# Side-chain chemistry of a minibinder against uS10

The site on small ribosomal subunit protein uS10 combines helix, strand and loop, with greasy side chains lying among charges and polar backbone groups. A binder has to cover nonpolar surface while compensating any polar group it takes away from water.

Target sequence: MATKKIRIRLKAYEHRILDAAAEKIVETAKRTNAEVSGPIPLPTDRSVYTVIRATHKYKDSREQFEMRTHKRLIDIIEPTQKTVDSLMKLDLPSGVNIEIKL

Starting binder, a helical minibinder of 92 residues: MSYSEQAREIVRILARYYSPENPRFKLLVLRAKEASRQLRRWERRLRRVERREGEGSESEEALEVRDRLGRLQARMQIALSFGRAFLEEARQ

This is the structural model for those sequences.
């Protein structure tokens, strides 16, 4: 069984954390002699939340909060078993969501 | 279902498809067990901190424990992602 490519999708609310995680993944792949494509920024997801403050009758107190989910895509080309082992050992920053497809 | 429970379920199912000597199976089991063990240890520590200080505590210890848990959860997500990928591959 030969894995030709590992596709990694990273998500985080802070782009600095996301970029740090992406850097670790790229370094790990390069250290294990795999080729790397990316990290490619993917479209940012936006969620807007409105909080209505009913206790302020004479003021229309509406607050809007925006949550942006930053995304990166990394392809690792022709990974070795050492590459997979190293990826499974990675210590990523808190707040990063990772999905891996082989 | 907790991350640890998900990992155990995936390993159990994969045992139907992979021998214990298969390098991918061995790697997954090792990493999942290690991450699960550390997750449980730090989750217990978080519960102690929360009982002592309250669930919204921003003390240095509470913040450190939550940061460690977040990092361990990320590690478990990696293991689960590989486990799911191995399972999908095995079912083909």
């Amino acid at each position: 069984m030969a894995t030709k490519k590992i596709r990694i999708r990273l998500k985080a609310y802070e782009h600095r954390i996301l970029d740090a995680a992406a850097e670790k993944i790229v370094e790990t792949a390069k250290r294990t002699n795999a080729e790397v494509s990316g990290p490619i920024p993917l479209p940012t997801d936006r969620s807007v939340y409105t909080v209505i403050r009913a206790t302020h009758k004479y003021k229309d107190s509406r607050e809007q909060f925006e949550m942006r989910t930053h995304k990166r895509l990394i392809d690792i080309i022709e990974p070795t078993q050492k590459t997979v082992d190293s990826l499974m050992k990675l210590d990523l920053p808190s707040g990063v969501n990772i999905e891996i497809k082989l | 279902m907790s991350y640890s429970e998900q990992a155990r379920e995936i390993v159990r199912i994969l045992a139907r498809y992979y021998s214990p000597e298969n390098p991918r199976f061995k790697l997954l089991v090792l990493r999942a067990k290690e991450a699960s063990r550390q997750l449980r240890r730090w989750e217990r520590r978080l519960r102690r901190v929360e009982r002592r200080e309250g669930e919204g505590s921003e003390s240095e210890e509470a913040l450190e424990v939550r940061d460690r848990l977040g990092r361990l959860q990320a590690r478990m997500q990696i293991a689960l992602s590989f486990g799911r990928a191995f399972l999908e591959e095995a079912r083909q």

All structures and effects described here came from computation, not from experiment. Each round mutated the baseline, meaning the best binder up to that point.

## 1. F86V

F86V, in the binder's third helix, was predicted to bind worse than the starting design. Valine offers less nonpolar surface than phenylalanine, but neither design had a reliable placement on the target, so no contact explained the loss.

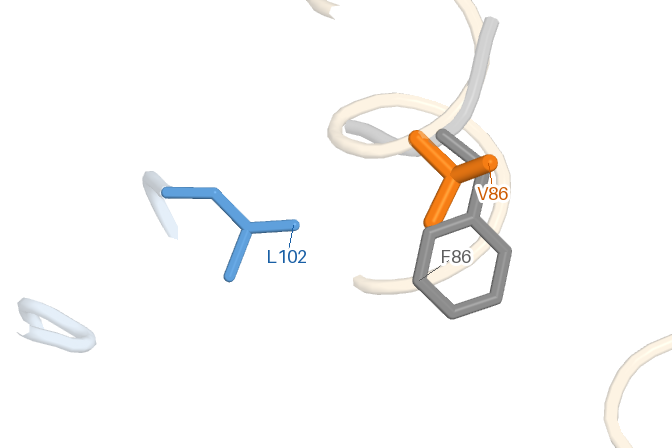
F86V near target L102, with the old side chain in gray, the new one in orange and the target residue in blue. In every panel, a dashed line is a polar contact in that particular model; the text follows the consensus of the predictions, so the two can differ.

## 2. F82Y

Predicted binding worsened with F82Y, on the same helix. The added hydroxyl may have been costly to bury, although both poses were too uncertain to tell.

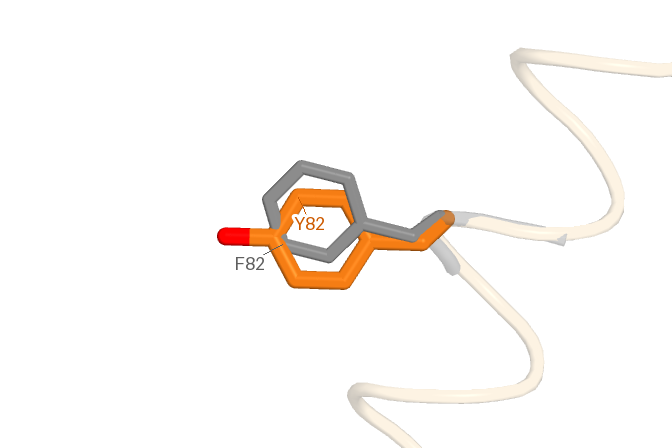
F82Y, with the old binder laid onto the new pose and no target residue close enough to draw.

## 3. R31W

R31W, in helix 2, left predicted binding about the same and was not kept. The binder's position was unresolved with either the charged or the aromatic side chain.

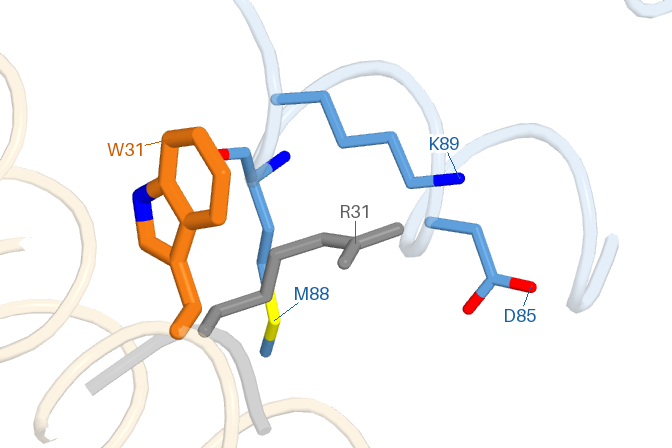
R31W beside target D85, M88 and K89.

## 4. D67H and A85K

Together, D67H and A85K gave a design expected to bind worse. Helix 3 lost an acid and gained a base, but with no dependable pose before or after, the cause remained unclear.

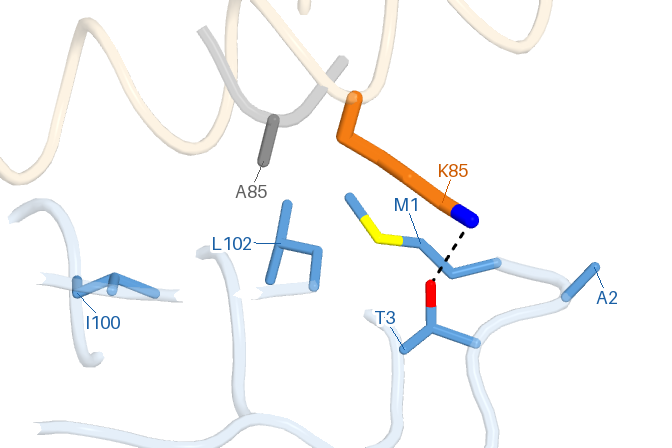
A85K with target M1, A2, T3, I100 and L102.

## 5. A85I

A85I was predicted to bind better and became the baseline. The binder now took a well-defined pose, with I85 resting against I100, K101 and L102 at the target's C-terminal end. Isoleucine probably supplied nonpolar bulk that alanine lacked, without the charge of the lysine tried earlier.

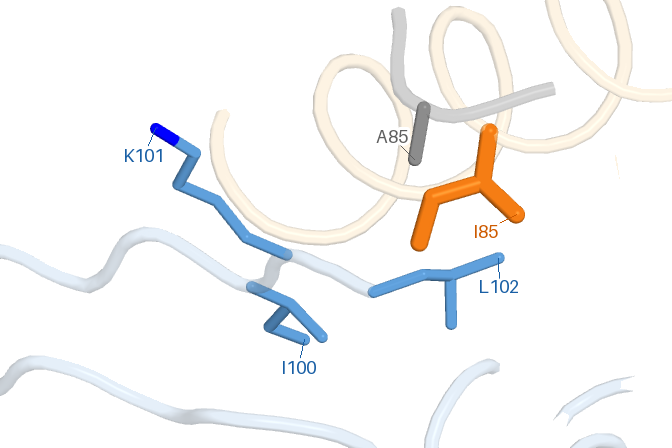
A85I alongside target I100, K101 and L102.

## 6. R71F

With R71F in helix 3, modelled binding became far worse. Arginine had lain against target loop residues P93 and S94, and the variant had no settled pose. A rigid ring may have been a poor substitute for a flexible, charged chain beside this partly polar loop.

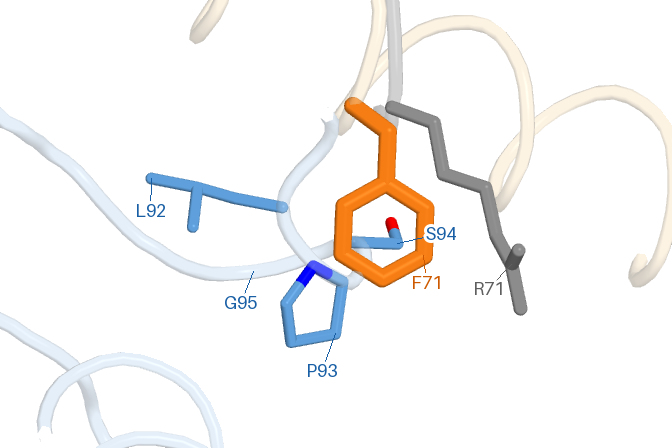
R71F laid onto the earlier pose, near target L92, P93, S94 and G95.

## 7. R24P and A74E

The pair R24P and A74E was predicted to bind far worse. In helix 2, R24 had touched target Q81 and V84 and formed a salt bridge with D85, while A74 in helix 3 had only grazed target L92, V96 and I98. The variant could not be placed reliably. Proline could have distorted the helix, and glutamate could have put a charge among hydrophobic groups, but their effects were not separated.

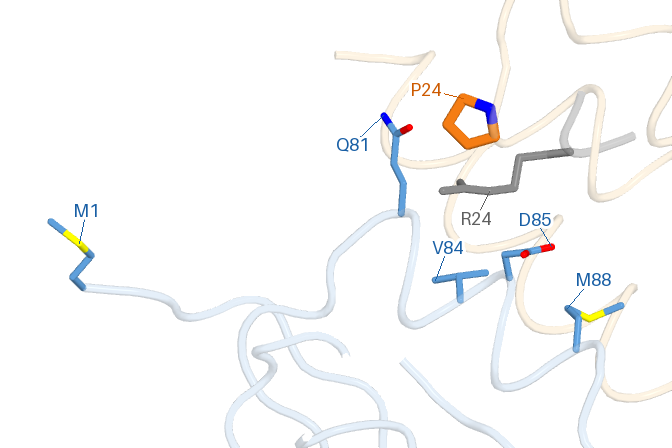
R24P with target M1, Q81, V84, D85 and M88.

## 8. Q77V

Q77V, in helix 3, made predicted binding much worse. Glutamine had contacted target N97 and hydrogen-bonded to the backbone of I98. Valine's side chain cannot make that bond to the strand, which may explain why the pose became uncertain.

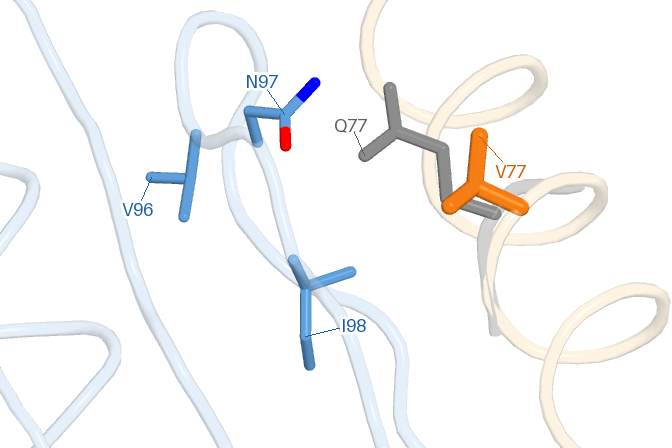
Q77V next to target V96, N97 and I98.

## 9. R31E

The charge reversal R31E was expected to bind worse. Arginine had hydrogen-bonded to the target backbone at M88, K89 and L90 and paired with D91, whereas glutamate merely leaned on M88 and K89. Binder R71 also replaced R75 as a salt-bridge partner of target D91 and came near the like charge of target K24. Backbone carbonyls and an acid presumably suited a positive hydrogen-bond donor. The neutral result for R31W had come before there was a defined pose to disturb.

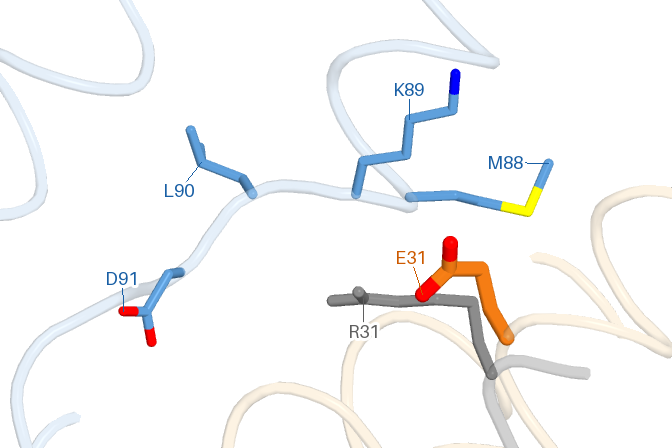
R31E facing target M88, K89, L90 and D91.

## 10. L27F

Computed binding was worse for L27F, in helix 2. Leucine had fitted against target D85, M88 and K89, and phenylalanine kept only the latter two, suggesting that the ring matched this helical surface less well.

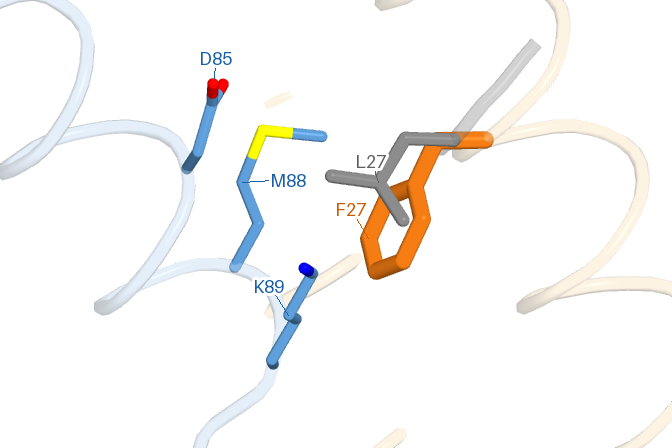
L27F near target D85, M88 and K89.

## 11. R75G

R75G, in helix 3, was predicted to bind worse. It removed a salt bridge to target D91 and left the binding arrangement in doubt. Both the lost charge and glycine's tendency to loosen helices could have contributed.

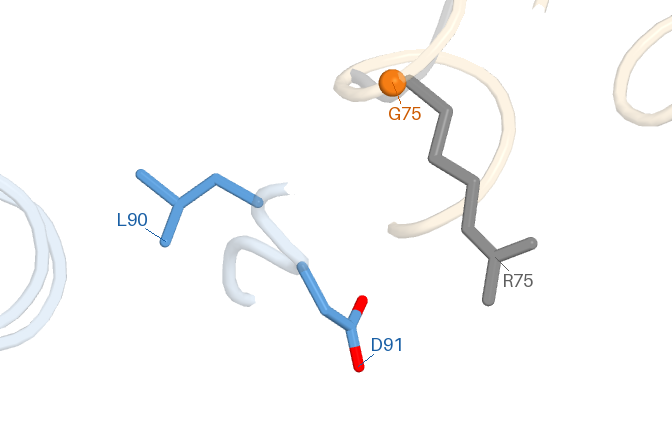
R75G with target L90 and D91.

## 12. S4P and A74V

Combining S4P and A74V gave better predicted binding, and both joined A85I in the baseline. Position 4, in helix 1, made no lasting target contact in either form. V74 sat against target L92, which alanine had scarcely reached, making it the likelier contributor, though it was never tested alone.

Helix 2 contacts changed too. Binder R24 left target Q81 and V84 for M1, binder R31 gained a salt bridge to target D85 and contact with M88, and binder L27 lost touch with target K89.

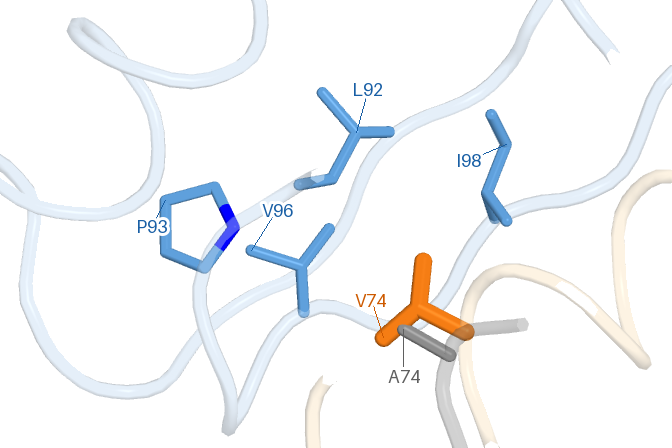
A74V among target L92, P93, V96 and I98.

## 13. S81T

The helix 3 mutation S81T was predicted to bind far worse. Serine had nestled against target I100 and hydrogen-bonded to its backbone, while threonine yielded no trustworthy pose. Its extra methyl group may have crowded the close approach to the strand.

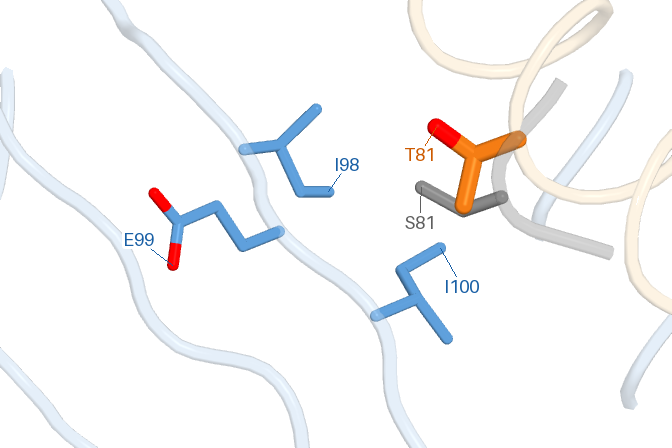
S81T beside target I98, E99 and I100.

## 14. L27G and I78P

Modelled binding was far worse with L27G and I78P. L27 had contacted target D85 and M88, and I78 in helix 3 had covered target L87, M88, I98 and I100. No clear pose survived. Both mutations removed hydrophobic bulk and introduced residues that destabilize helices, so either could have been responsible.

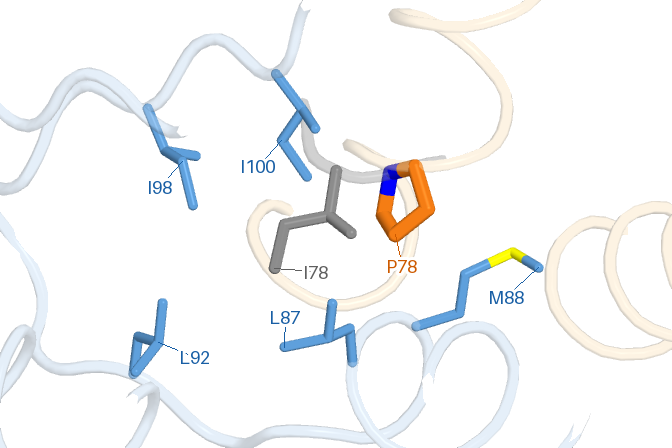
I78P laid onto the earlier pose, with target L87, M88, L92, I98 and I100.

## 15. R75D

R75D produced a design expected to bind much worse. In this baseline, arginine had hydrogen-bonded to the backbone of target K89; aspartate instead sat near the negative charge of target D91. Among other rearrangements, binder R31 lost its salt bridge to target D85. Repulsion probably added to the cost of losing arginine, already suggested by R75G.

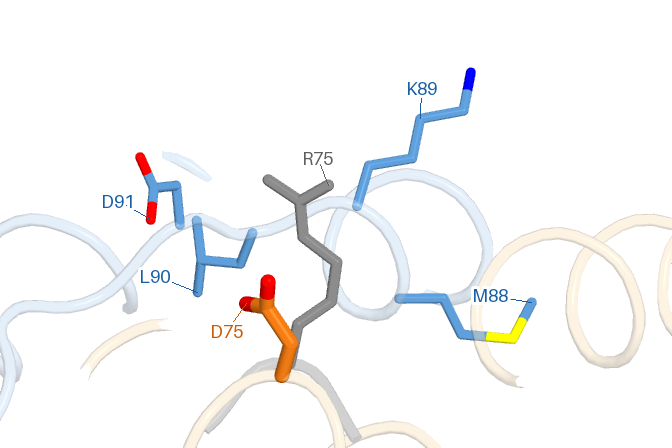
R75D near target M88, K89, L90 and D91.

## 16. V74Y

Predicted binding became far worse with V74Y. Valine's contact with target L92 gave way to an unresolved pose. Taken with the alanine and glutamate variants, this suggested a hydrophobic space with room for only a modest side chain.

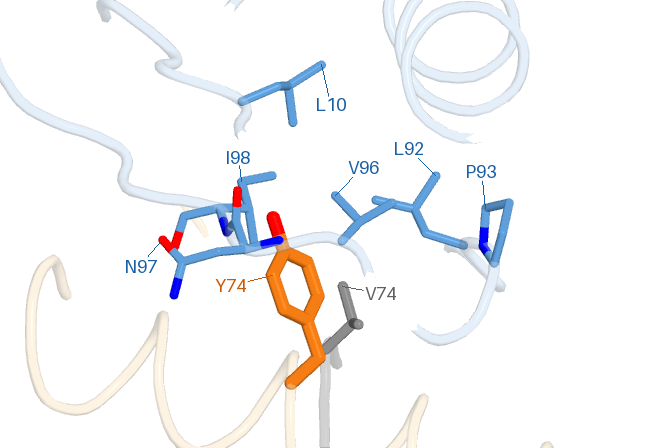
V74Y laid onto the earlier pose, near target L10, L92, P93, V96, N97 and I98.

## 17. S81Y

S81Y was predicted to bind worse. Tyrosine lay against target E99 and I100 but lacked serine's hydrogen bond to the I100 backbone. Binder I85 lost contact with target K101, while binder F86 reached target M88. Since threonine had fared worse still, size alone was no explanation; branching close to the backbone may have been harder to accommodate than a ring farther out.

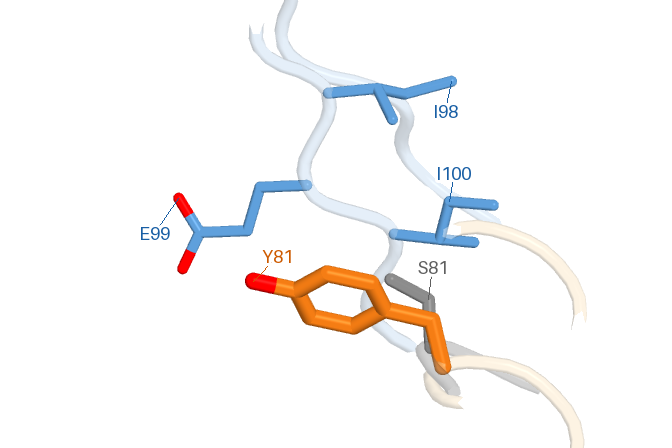
S81Y alongside target I98, E99 and I100.

## 18. A79I

With A79I in helix 3, the design was predicted to bind far better and became the baseline. Alanine had made no consistent target contact, whereas isoleucine reached target M88. Binder R24 also gained a hydrogen bond to target T3, and binder E88 met target L102. Fuller burial of the methionine, already flanked by binder L27 and I78, plausibly drove the gain.

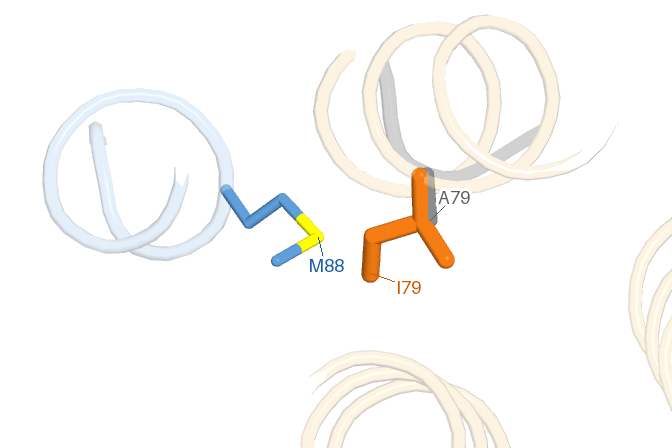
A79I next to target M88.

## The resulting design

The best design carried S4P, A74V, A79I and A85I. It had a confidently modelled interface and was predicted to bind far better than the start.

Final sequence: MSYPEQAREIVRILARYYSPENPRFKLLVLRAKEASRQLRRWERRLRRVERREGEGSESEEALEVRDRLGRLQVRMQIILSFGRIFLEEARQ

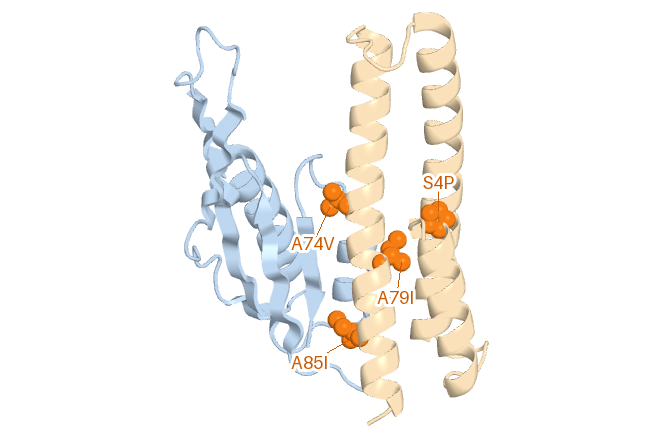
The whole complex, with the target in pale blue, the binder in pale orange and side chains that differ from the start as orange spheres.

## What this target wants from a binder

The predictions favored a hydrophobic face on helix 3. Binder I78 and F82 covered the patch around target L87, M88 and I100, while binder I79 and, from helix 2, L27 closed around target M88. A compact valine at binder position 74 suited target L92, and isoleucine at position 85 suited the target's C-terminal end.

Around that core, they favored binder Q77 and S81 for hydrogen bonds to the target strand backbone at I98 and I100. Arginine was preferred at binder positions 31, 71 and 75, along the target stretch bearing D85 and D91.

They disfavored acids at binder positions 31 and 75, the aromatic replacements tried at 27, 71, 74 and 81, and beta-branched residues at 77 and 81. Every variant that put glycine or proline into helix 2 or 3 was also predicted to bind worse, although only R75G tested this alone.